# Mutating a nanobody against the chaperone SecB

A glutamate on a helix, flanked by basic residues and close to a hydrophobic patch, marked the site on the target, the protein-export chaperone SecB from Parabacteroides. The binder was a nanobody of 113 residues.

Target sequence: MGEVKKAKFSFEKYIIEDATIHVSNKKMDKTINFNFELKGLIDKDQKIFELTLETSIKDKAESFLIEISAVATFKYVEDENGDIPMPFLLHNAPAILFPYIRAYIANLSALSGIQTILLPTINMSGLAKELERNIKYKEKKPE

Starting nanobody: QVQLQESGGGLVQPGGSLRLSCAASGTIDDLGLMGWYRQAPGKERELVASIFSNGSADYAESVEGRFTISRDNVKNTLYLQMNSLKPEDTAMYYCRDYWTGSWGQGTQVTVSS

Here is the predicted structure of the unmutated complex.
Amino acid sequence: MGEVKKAKFSFEKYIIEDATIHVSNKKMDKTINFNFELKGLIDKDQKIFELTLETSIKDKAESFLIEISAVATFKYVEDENGDIPMPFLLHNAPAILFPYIRAYIANLSALSGIQTILLPTINMSGLAKELERNIKYKEKKPE
Amino acid sequence: QVQLQESGGGLVQPGGSLRLSCAASGTIDDLGLMGWYRQAPGKERELVASIFSNGSADYAESVEGRFTISRDNVKNTLYLQMNSLKPEDTAMYYCRDYWTGSWGQGTQVTVSS
Repeated sequence: MGEVKKAKFSFEKYIIEDATIHVSNKKMDKTINFNFELKGLIDKDQKIFELTLETSIKDKAESFLIEISAVATFKYVEDENGDIPMPFLLHNAPAILFPYIRAYIANLSALSGIQTILLPTINMSGLAKELERNIKYKEKKPE
Repeated sequence: QVQLQESGGGLVQPGGSLRLSCAASGTIDDLGLMGWYRQAPGKERELVASIFSNGSADYAESVEGRFTISRDNVKNTLYLQMNSLKPEDTAMYYCRDYWTGSWGQGTQVTVSS
């Protein structure tokens, strides 16, 4: 019997909570530095995973600075043991969100009148490990 | 692959305490979320507690306030401190590594007078 497997989780939405771009009169350097931080919050009661991606991008000459804070919401289905599908969350959630942020940055830079900034290829295995170190269960509210 | 070995089970009277240990070996740099499960005879395996490498933990309602999960990331060992044990806590207790999906072979906990 061939059945289509149910998705372990679904991407519900993302929000750019904060976005800033600063541009100066300096000549843009070819060297672009980026920094990102991943954080996660699991709400077991609602079966929701919130992924936060903080991104900071600047060139070596500091002709521009882009800072983005994005939050993505995923719903997940517990596995056969009643557990969170952790490998899917840690590997797939960042991989789903990242292309949207890449596109957002490309459009923000181009529409701001500077050279279009395209994020380079990112090591996804390192992202999953970093996320695991910064993921937490949502604390229950006091009665 | 990660190999998991539980220890610390035994026979204890109601109200007593036990501390379970789970030693992890193998591809240890992949260890992340880990958990304790239990299975009583004739029942399905259930999650007891889980803990991230950063110490964030969650508990089943039936054990909250009585059990404490902890881990030692240097020794790659997961612990379950079980206090105020009840007959309904009688089960085979299993350690799981969520990253690989690996299970230990289990350690028996029996709570009876």

All structures were computed, so every effect on binding should be read as a prediction and not a measurement. Numbering runs sequentially along each chain rather than following an antibody scheme.

The glutamate, target E132, initially met the nanobody's CDR1 and CDR2 loops, while CDR3 touched the target's acidic D79 and D83 and helical M86, L90 and H91. Each round mutated the nanobody that was the best design so far and was compared with it.

## Round 1: L33A and N54S

In CDR1, L33 lay against target M86 and made a backbone hydrogen bond to E132. In CDR2, N54 hydrogen-bonded to the backbone of target R133 and I135. The variant ranked far lower and was discarded. No reliable binding mode emerged. Serine may be too short to bridge those backbone groups, although the two mutations were not separated.

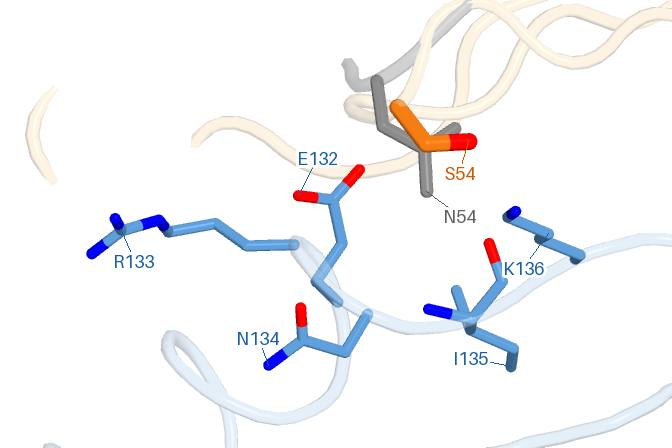
N54S near target R133 and I135, with the old side chain gray, the new one orange and target residues blue. Dashes in these pictures mark polar contacts in a single prediction; the discussion ignores those that don't recur across predictions.

## Round 2: G32D, F52R and S56R

G32 in CDR1 grazed target E132. In CDR2, F52 covered target I42, M86, E132, I135 and Y137, and S56 contacted K136 and the Y137 backbone. The set was predicted to destabilize the complex severely and was dropped. Its placement was uncertain, plausibly because it put charge on a largely hydrophobic patch and like charges beside E132 and K136.

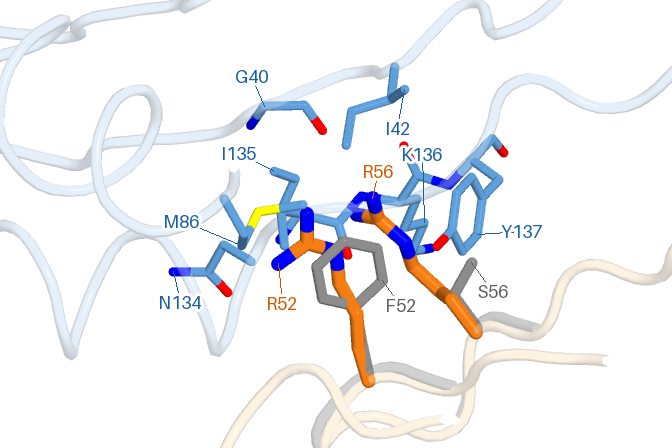
F52R and S56R with target I42, M86, I135, K136 and Y137.

## Round 3: F52V and S53K

F52 made the broad contact just described, and its neighbor S53 hydrogen-bonded to target E132 through both backbone and side chain. This pair ranked far lower and was not kept. With no dependable pose, the cause remained open: valine may cover too little surface, or lysine may be repelled by target R133.

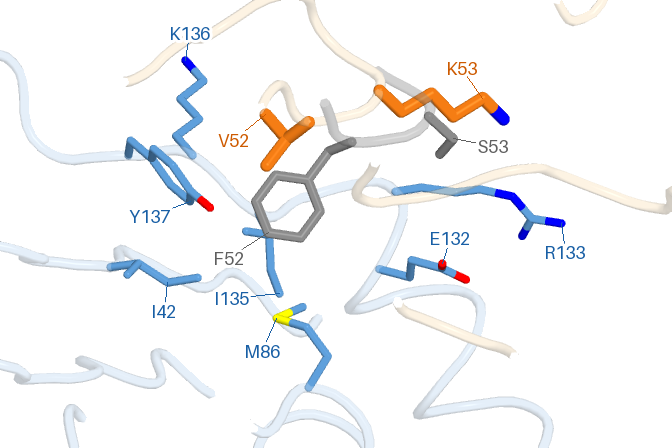
F52V and S53K with target M86, E132, R133, I135 and Y137.

## Round 4: D30G and S53R

D30 in CDR1 formed a salt bridge with target K129, while S53 held E132. A large predicted destabilization ruled out the variant. It had no well-defined position on the target. Removing an acid and adding a base probably suited the basic K129 and R133 poorly.

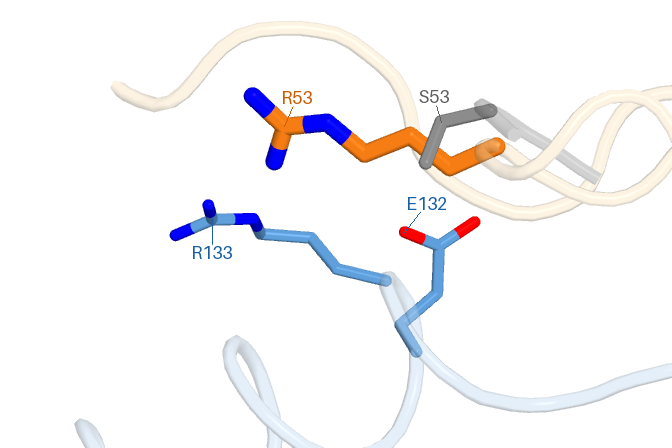
S53R beside target E132 and R133.

## Round 5: R96M and W99V

In CDR3, R96 formed salt bridges with target D79 and D83, and W99 rested on L90 and H91. The design ranked far lower and was set aside. No convincing complex was modeled. Methionine cannot pair with the acids, and the short, branched valine may not reach the helix.

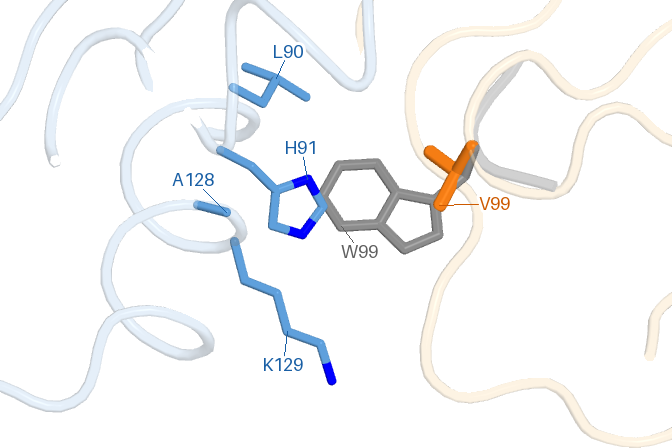
W99V near target L90, H91, A128 and K129.

## Round 6: G32D and N54Y

G32 sat at the edge of target E132, and N54 bonded to the backbone of R133 and I135. These mutations were predicted to destabilize the complex greatly and were rejected. The binding mode was unresolved. Aspartate may repel E132, and tyrosine lacks the compact amide that made the backbone bonds.

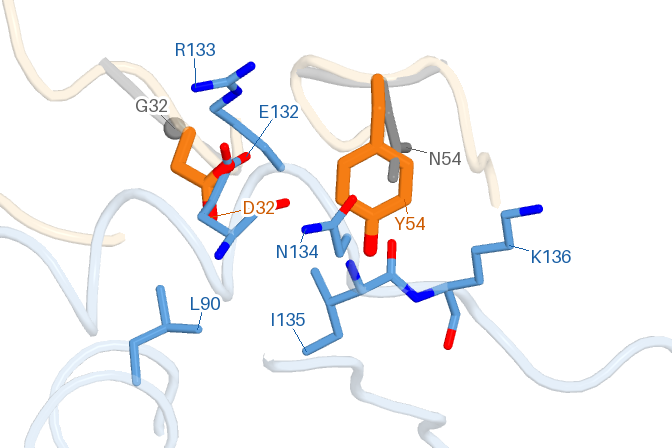
N54Y and G32D with target E132, R133 and I135.

## Round 7: D29W and W99P

D29 in CDR1 only brushed target K129, whereas W99 lay on L90 and H91. The result ranked far lower, leaving the starting design in place. No trustworthy pose was obtained. Proline could distort CDR3 and give up helix contact, and tryptophan removed a negative charge near K129.

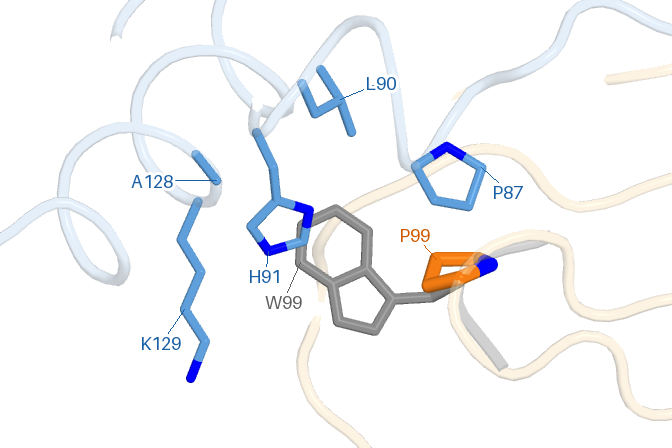
W99P near target P87, L90 and H91.

## Round 8: S53Y and D58T

S53 hydrogen-bonded to target E132, and D58 in CDR2 touched Y137 and formed a salt bridge with K44. The ranking was essentially unchanged, and the starting design was retained. Y53 lay against target R133, while T58 still touched K44 and Y137 without the charge pair. The lost polar bonds were apparently dispensable or offset by the new packing.

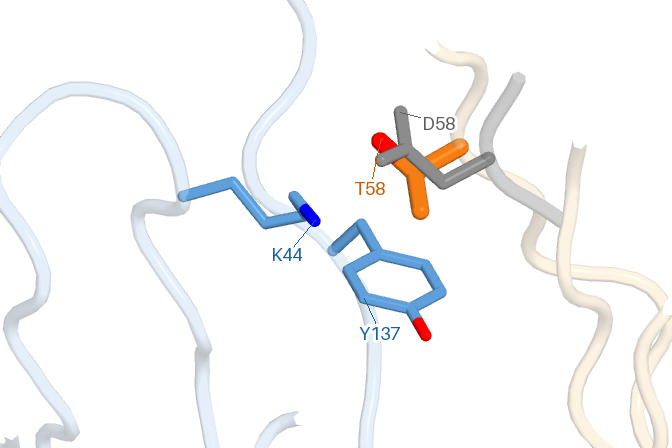
D58T beside target K44 and Y137.

## Round 9: S56K and Y98F

S56 contacted target K136 and the Y137 backbone, and Y98 in CDR3 leaned on D83 and M86. The pair was predicted to destabilize the complex strongly and was abandoned. Its pose was unreliable. Lysine may be too long and too positive beside K136, and phenylalanine offers acidic D83 no polar group.

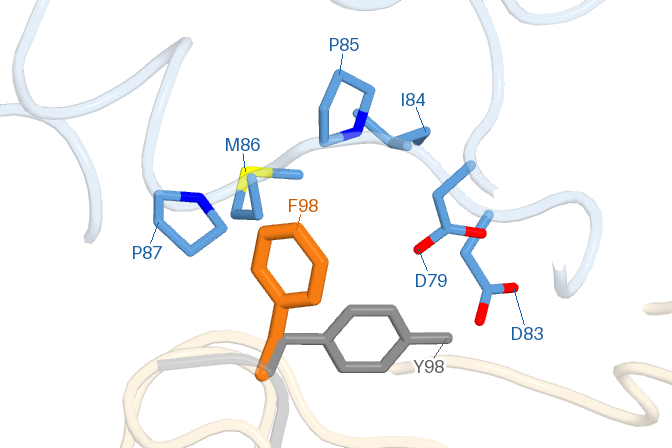
Y98F near target D79, D83 and M86.

## Round 10: F52I and Y98R

F52 spanned the patch from target M86 to Y137, and Y98 touched D83 and M86. The variant ranked higher and became the best design so far.

I52 concentrated on the target strand at I135, K136 and Y137, and R98 formed a salt bridge with D83. Nanobody L33 and W99 gained packing on E132, and W99 also reached K129. The D30 salt bridge and one hydrogen bond each from S53 and N54 were lost. A second arginine at the acidic loop is a plausible benefit, as is isoleucine's fit to the strand, but neither was tested alone.

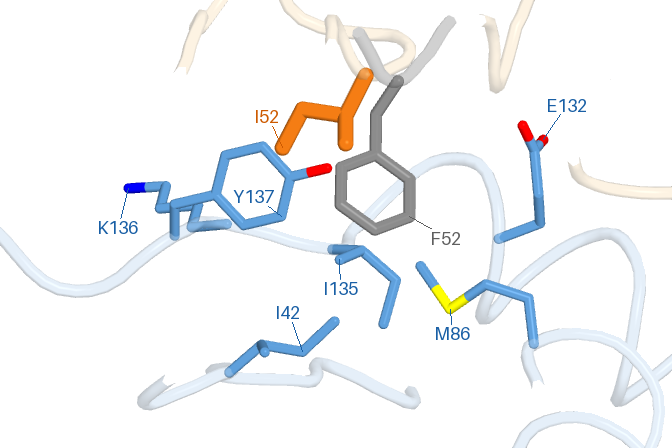
F52I with target M86, I135, K136 and Y137.

## Round 11: L33Q and S53P

L33 now lay against target M86 and E132, while S53 bonded to E132 and touched R133. The mutant ranked far lower and was not carried forward. It could not be placed with confidence. Glutamine may be too polar beside M86, and proline could bend CDR2 unfavorably.

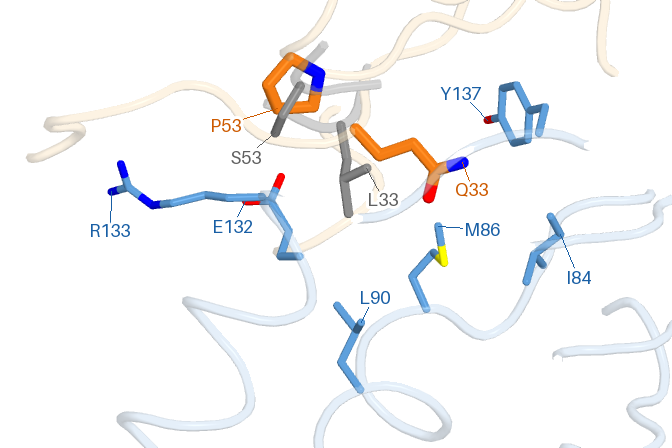
L33Q and S53P with target M86, E132 and R133.

## Round 12: I52A, S56D and D58M

I52 rested on the target strand, S56 lightly touched Y137, and D58 contacted Y137 and paired with K44. Predicted stability fell sharply, so the round 10 design stayed. No clear pose resulted. Alanine probably left the strand poorly covered, while losing the K44 salt bridge seemed a weaker explanation, given round 8.

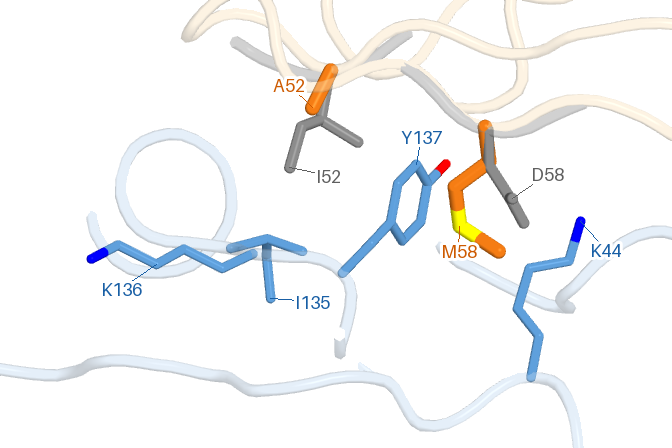
D58M and I52A with target K44, I135, K136 and Y137.

## Round 13: L33A and W99L

L33 contacted target M86 and E132, and W99 covered L90, A128, K129 and E132. Together the mutations were predicted to stabilize the complex greatly, giving a new best design so far.

A33 touched target E132 and made a backbone hydrogen bond to it, and L99 nestled among L90, H91, K129 and E132. Nanobody D29 and D30 gained contacts with K129. Against this, nanobody D97 came near the like-charged E132, and the S53–E132, D58–Y137 and E64–K140 contacts (nanobody residue first) disappeared. Smaller side chains may have let both loops settle closer to the helices. L33A had ranked very differently in round 1, implicating either its partner N54S or the earlier background.

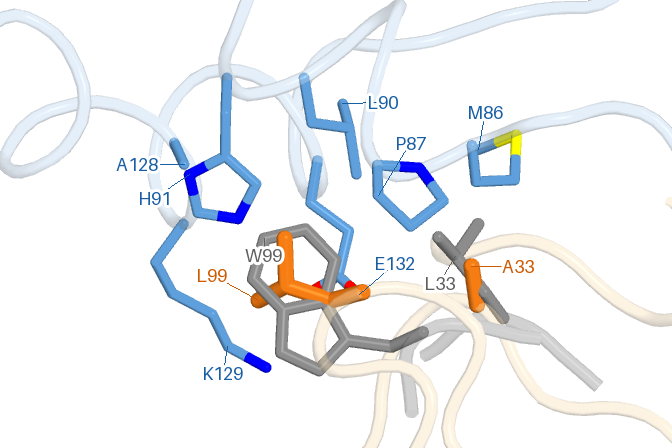
W99L and L33A with target M86, L90, H91, K129 and E132.

## Round 14: L31I, A57S and G101D

L31 in CDR1 grazed target K129, while A57 in CDR2 and G101 in CDR3 had no persistent target contact. This design ranked higher, and all three mutations were kept. D101 touched target P87, and nanobody R96 gained a salt bridge with D83, but I31 and S57 added no contacts. CDR3 may have been better seated, although the contacts only partly explained the gain.

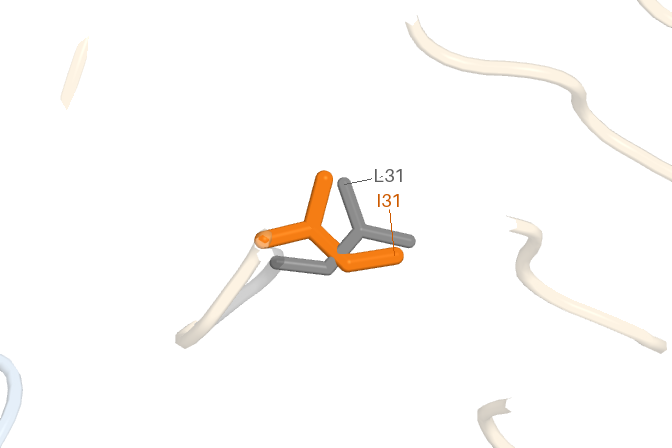
L31I, with no target residue close enough to be drawn.

## Round 15: I31W and G32H

I31 made marginal contact with target K129, as did G32 with K129 and E132. The pair ranked far lower and was discarded. Modeling gave no credible pose. Two rings may have crowded CDR1 against the helix, or the loop may need glycine's backbone freedom.

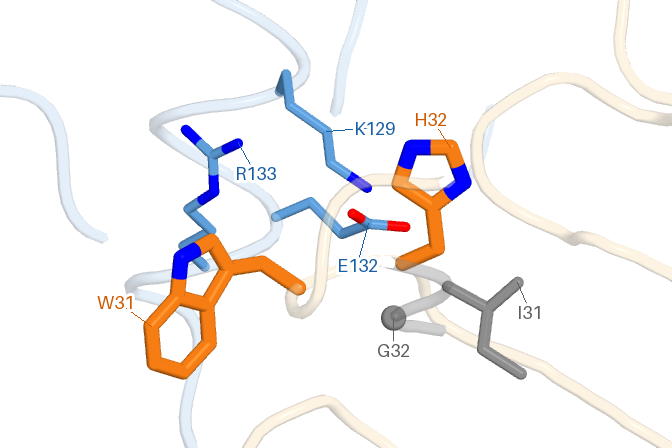
I31W and G32H near target K129, E132 and R133.

## Round 16: D29N and G32D

D29 now touched target K129 and formed a salt bridge with R133, and G32 skirted K129 and E132. A large destabilization was predicted, and the round 14 design remained. The pose was again uncertain. Asparagine cannot make the salt bridge, and every variant replacing G32 had fared badly, though always alongside other mutations.

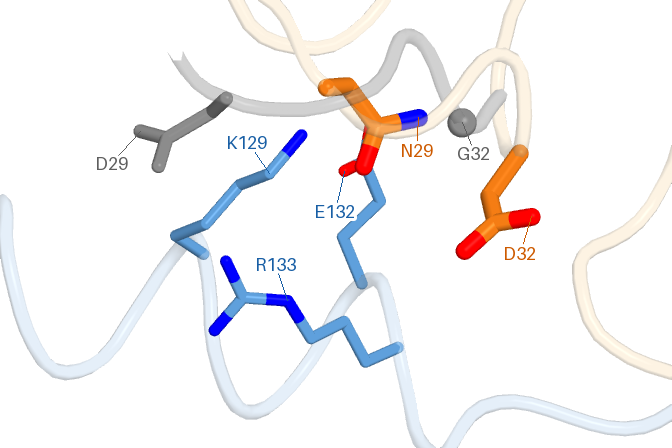
D29N and G32D near target K129, E132 and R133.

## Round 17: D29N and D30P

D29 paired with target R133, and the D30 backbone hydrogen-bonded to K129. The variant ranked far lower and was dropped. The nanobody adopted a different pose, with N29 making backbone hydrogen bonds to target I32 and F34, and P30 resting on F34. Removing both acids probably weakened the predicted attraction to the basic helix.

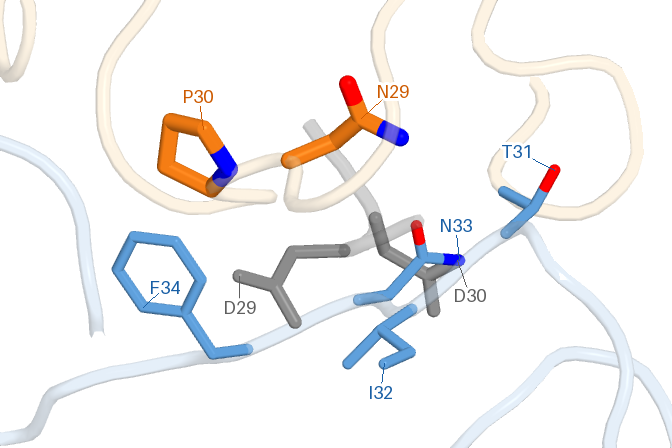
D29N and D30P with target I32 and F34.

## What the target wants from a binder

The best design overall came from round 14 and carried L31I, L33A, F52I, A57S, Y98R, W99L and G101D. It ranked far higher than the start, with a confidently predicted interface.

Final nanobody: QVQLQESGGGLVQPGGSLRLSCAASGTIDDIGAMGWYRQAPGKERELVASIISNGSSDYAESVEGRFTISRDNVKNTLYLQMNSLKPEDTAMYYCRDRLTDSWGQGTQVTVSS

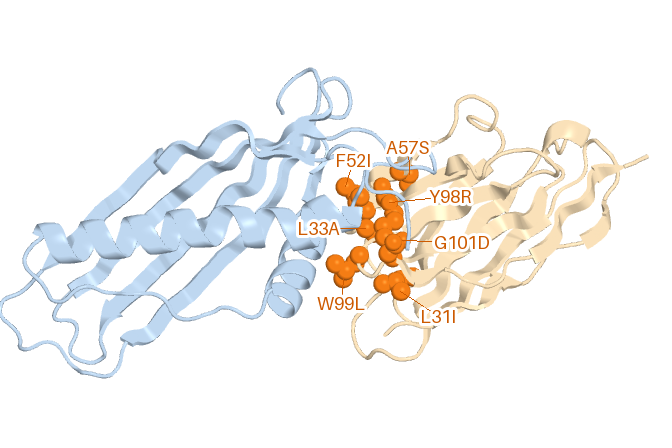
The final complex, with the target pale blue, the nanobody pale orange and mutated side chains as orange spheres.

The predictions favored matching charges around a compact hydrophobic center. Nanobody arginines at 96 and 98 met the target's D79/D83 loop, supported by framework Y37, R45, L47 and W103 around N81 and D83. Acids at 29 and 30 suited target K129 and R133, whereas the D58 salt bridge to K44 appeared less important.

At the center, the models preferred leucine at 99 against target L90 and H91, isoleucine at 52 against I135 to Y137, and alanine at 33, whose backbone bonded to E132. Because mutations came in groups, these preferences remain inferences. On the same basis, the predictions argued against replacing G32 or N54, shrinking position 52 or 99 to valine or smaller, placing positive charge at 53 or any charge at 56, and introducing proline at 30, 53 or 99.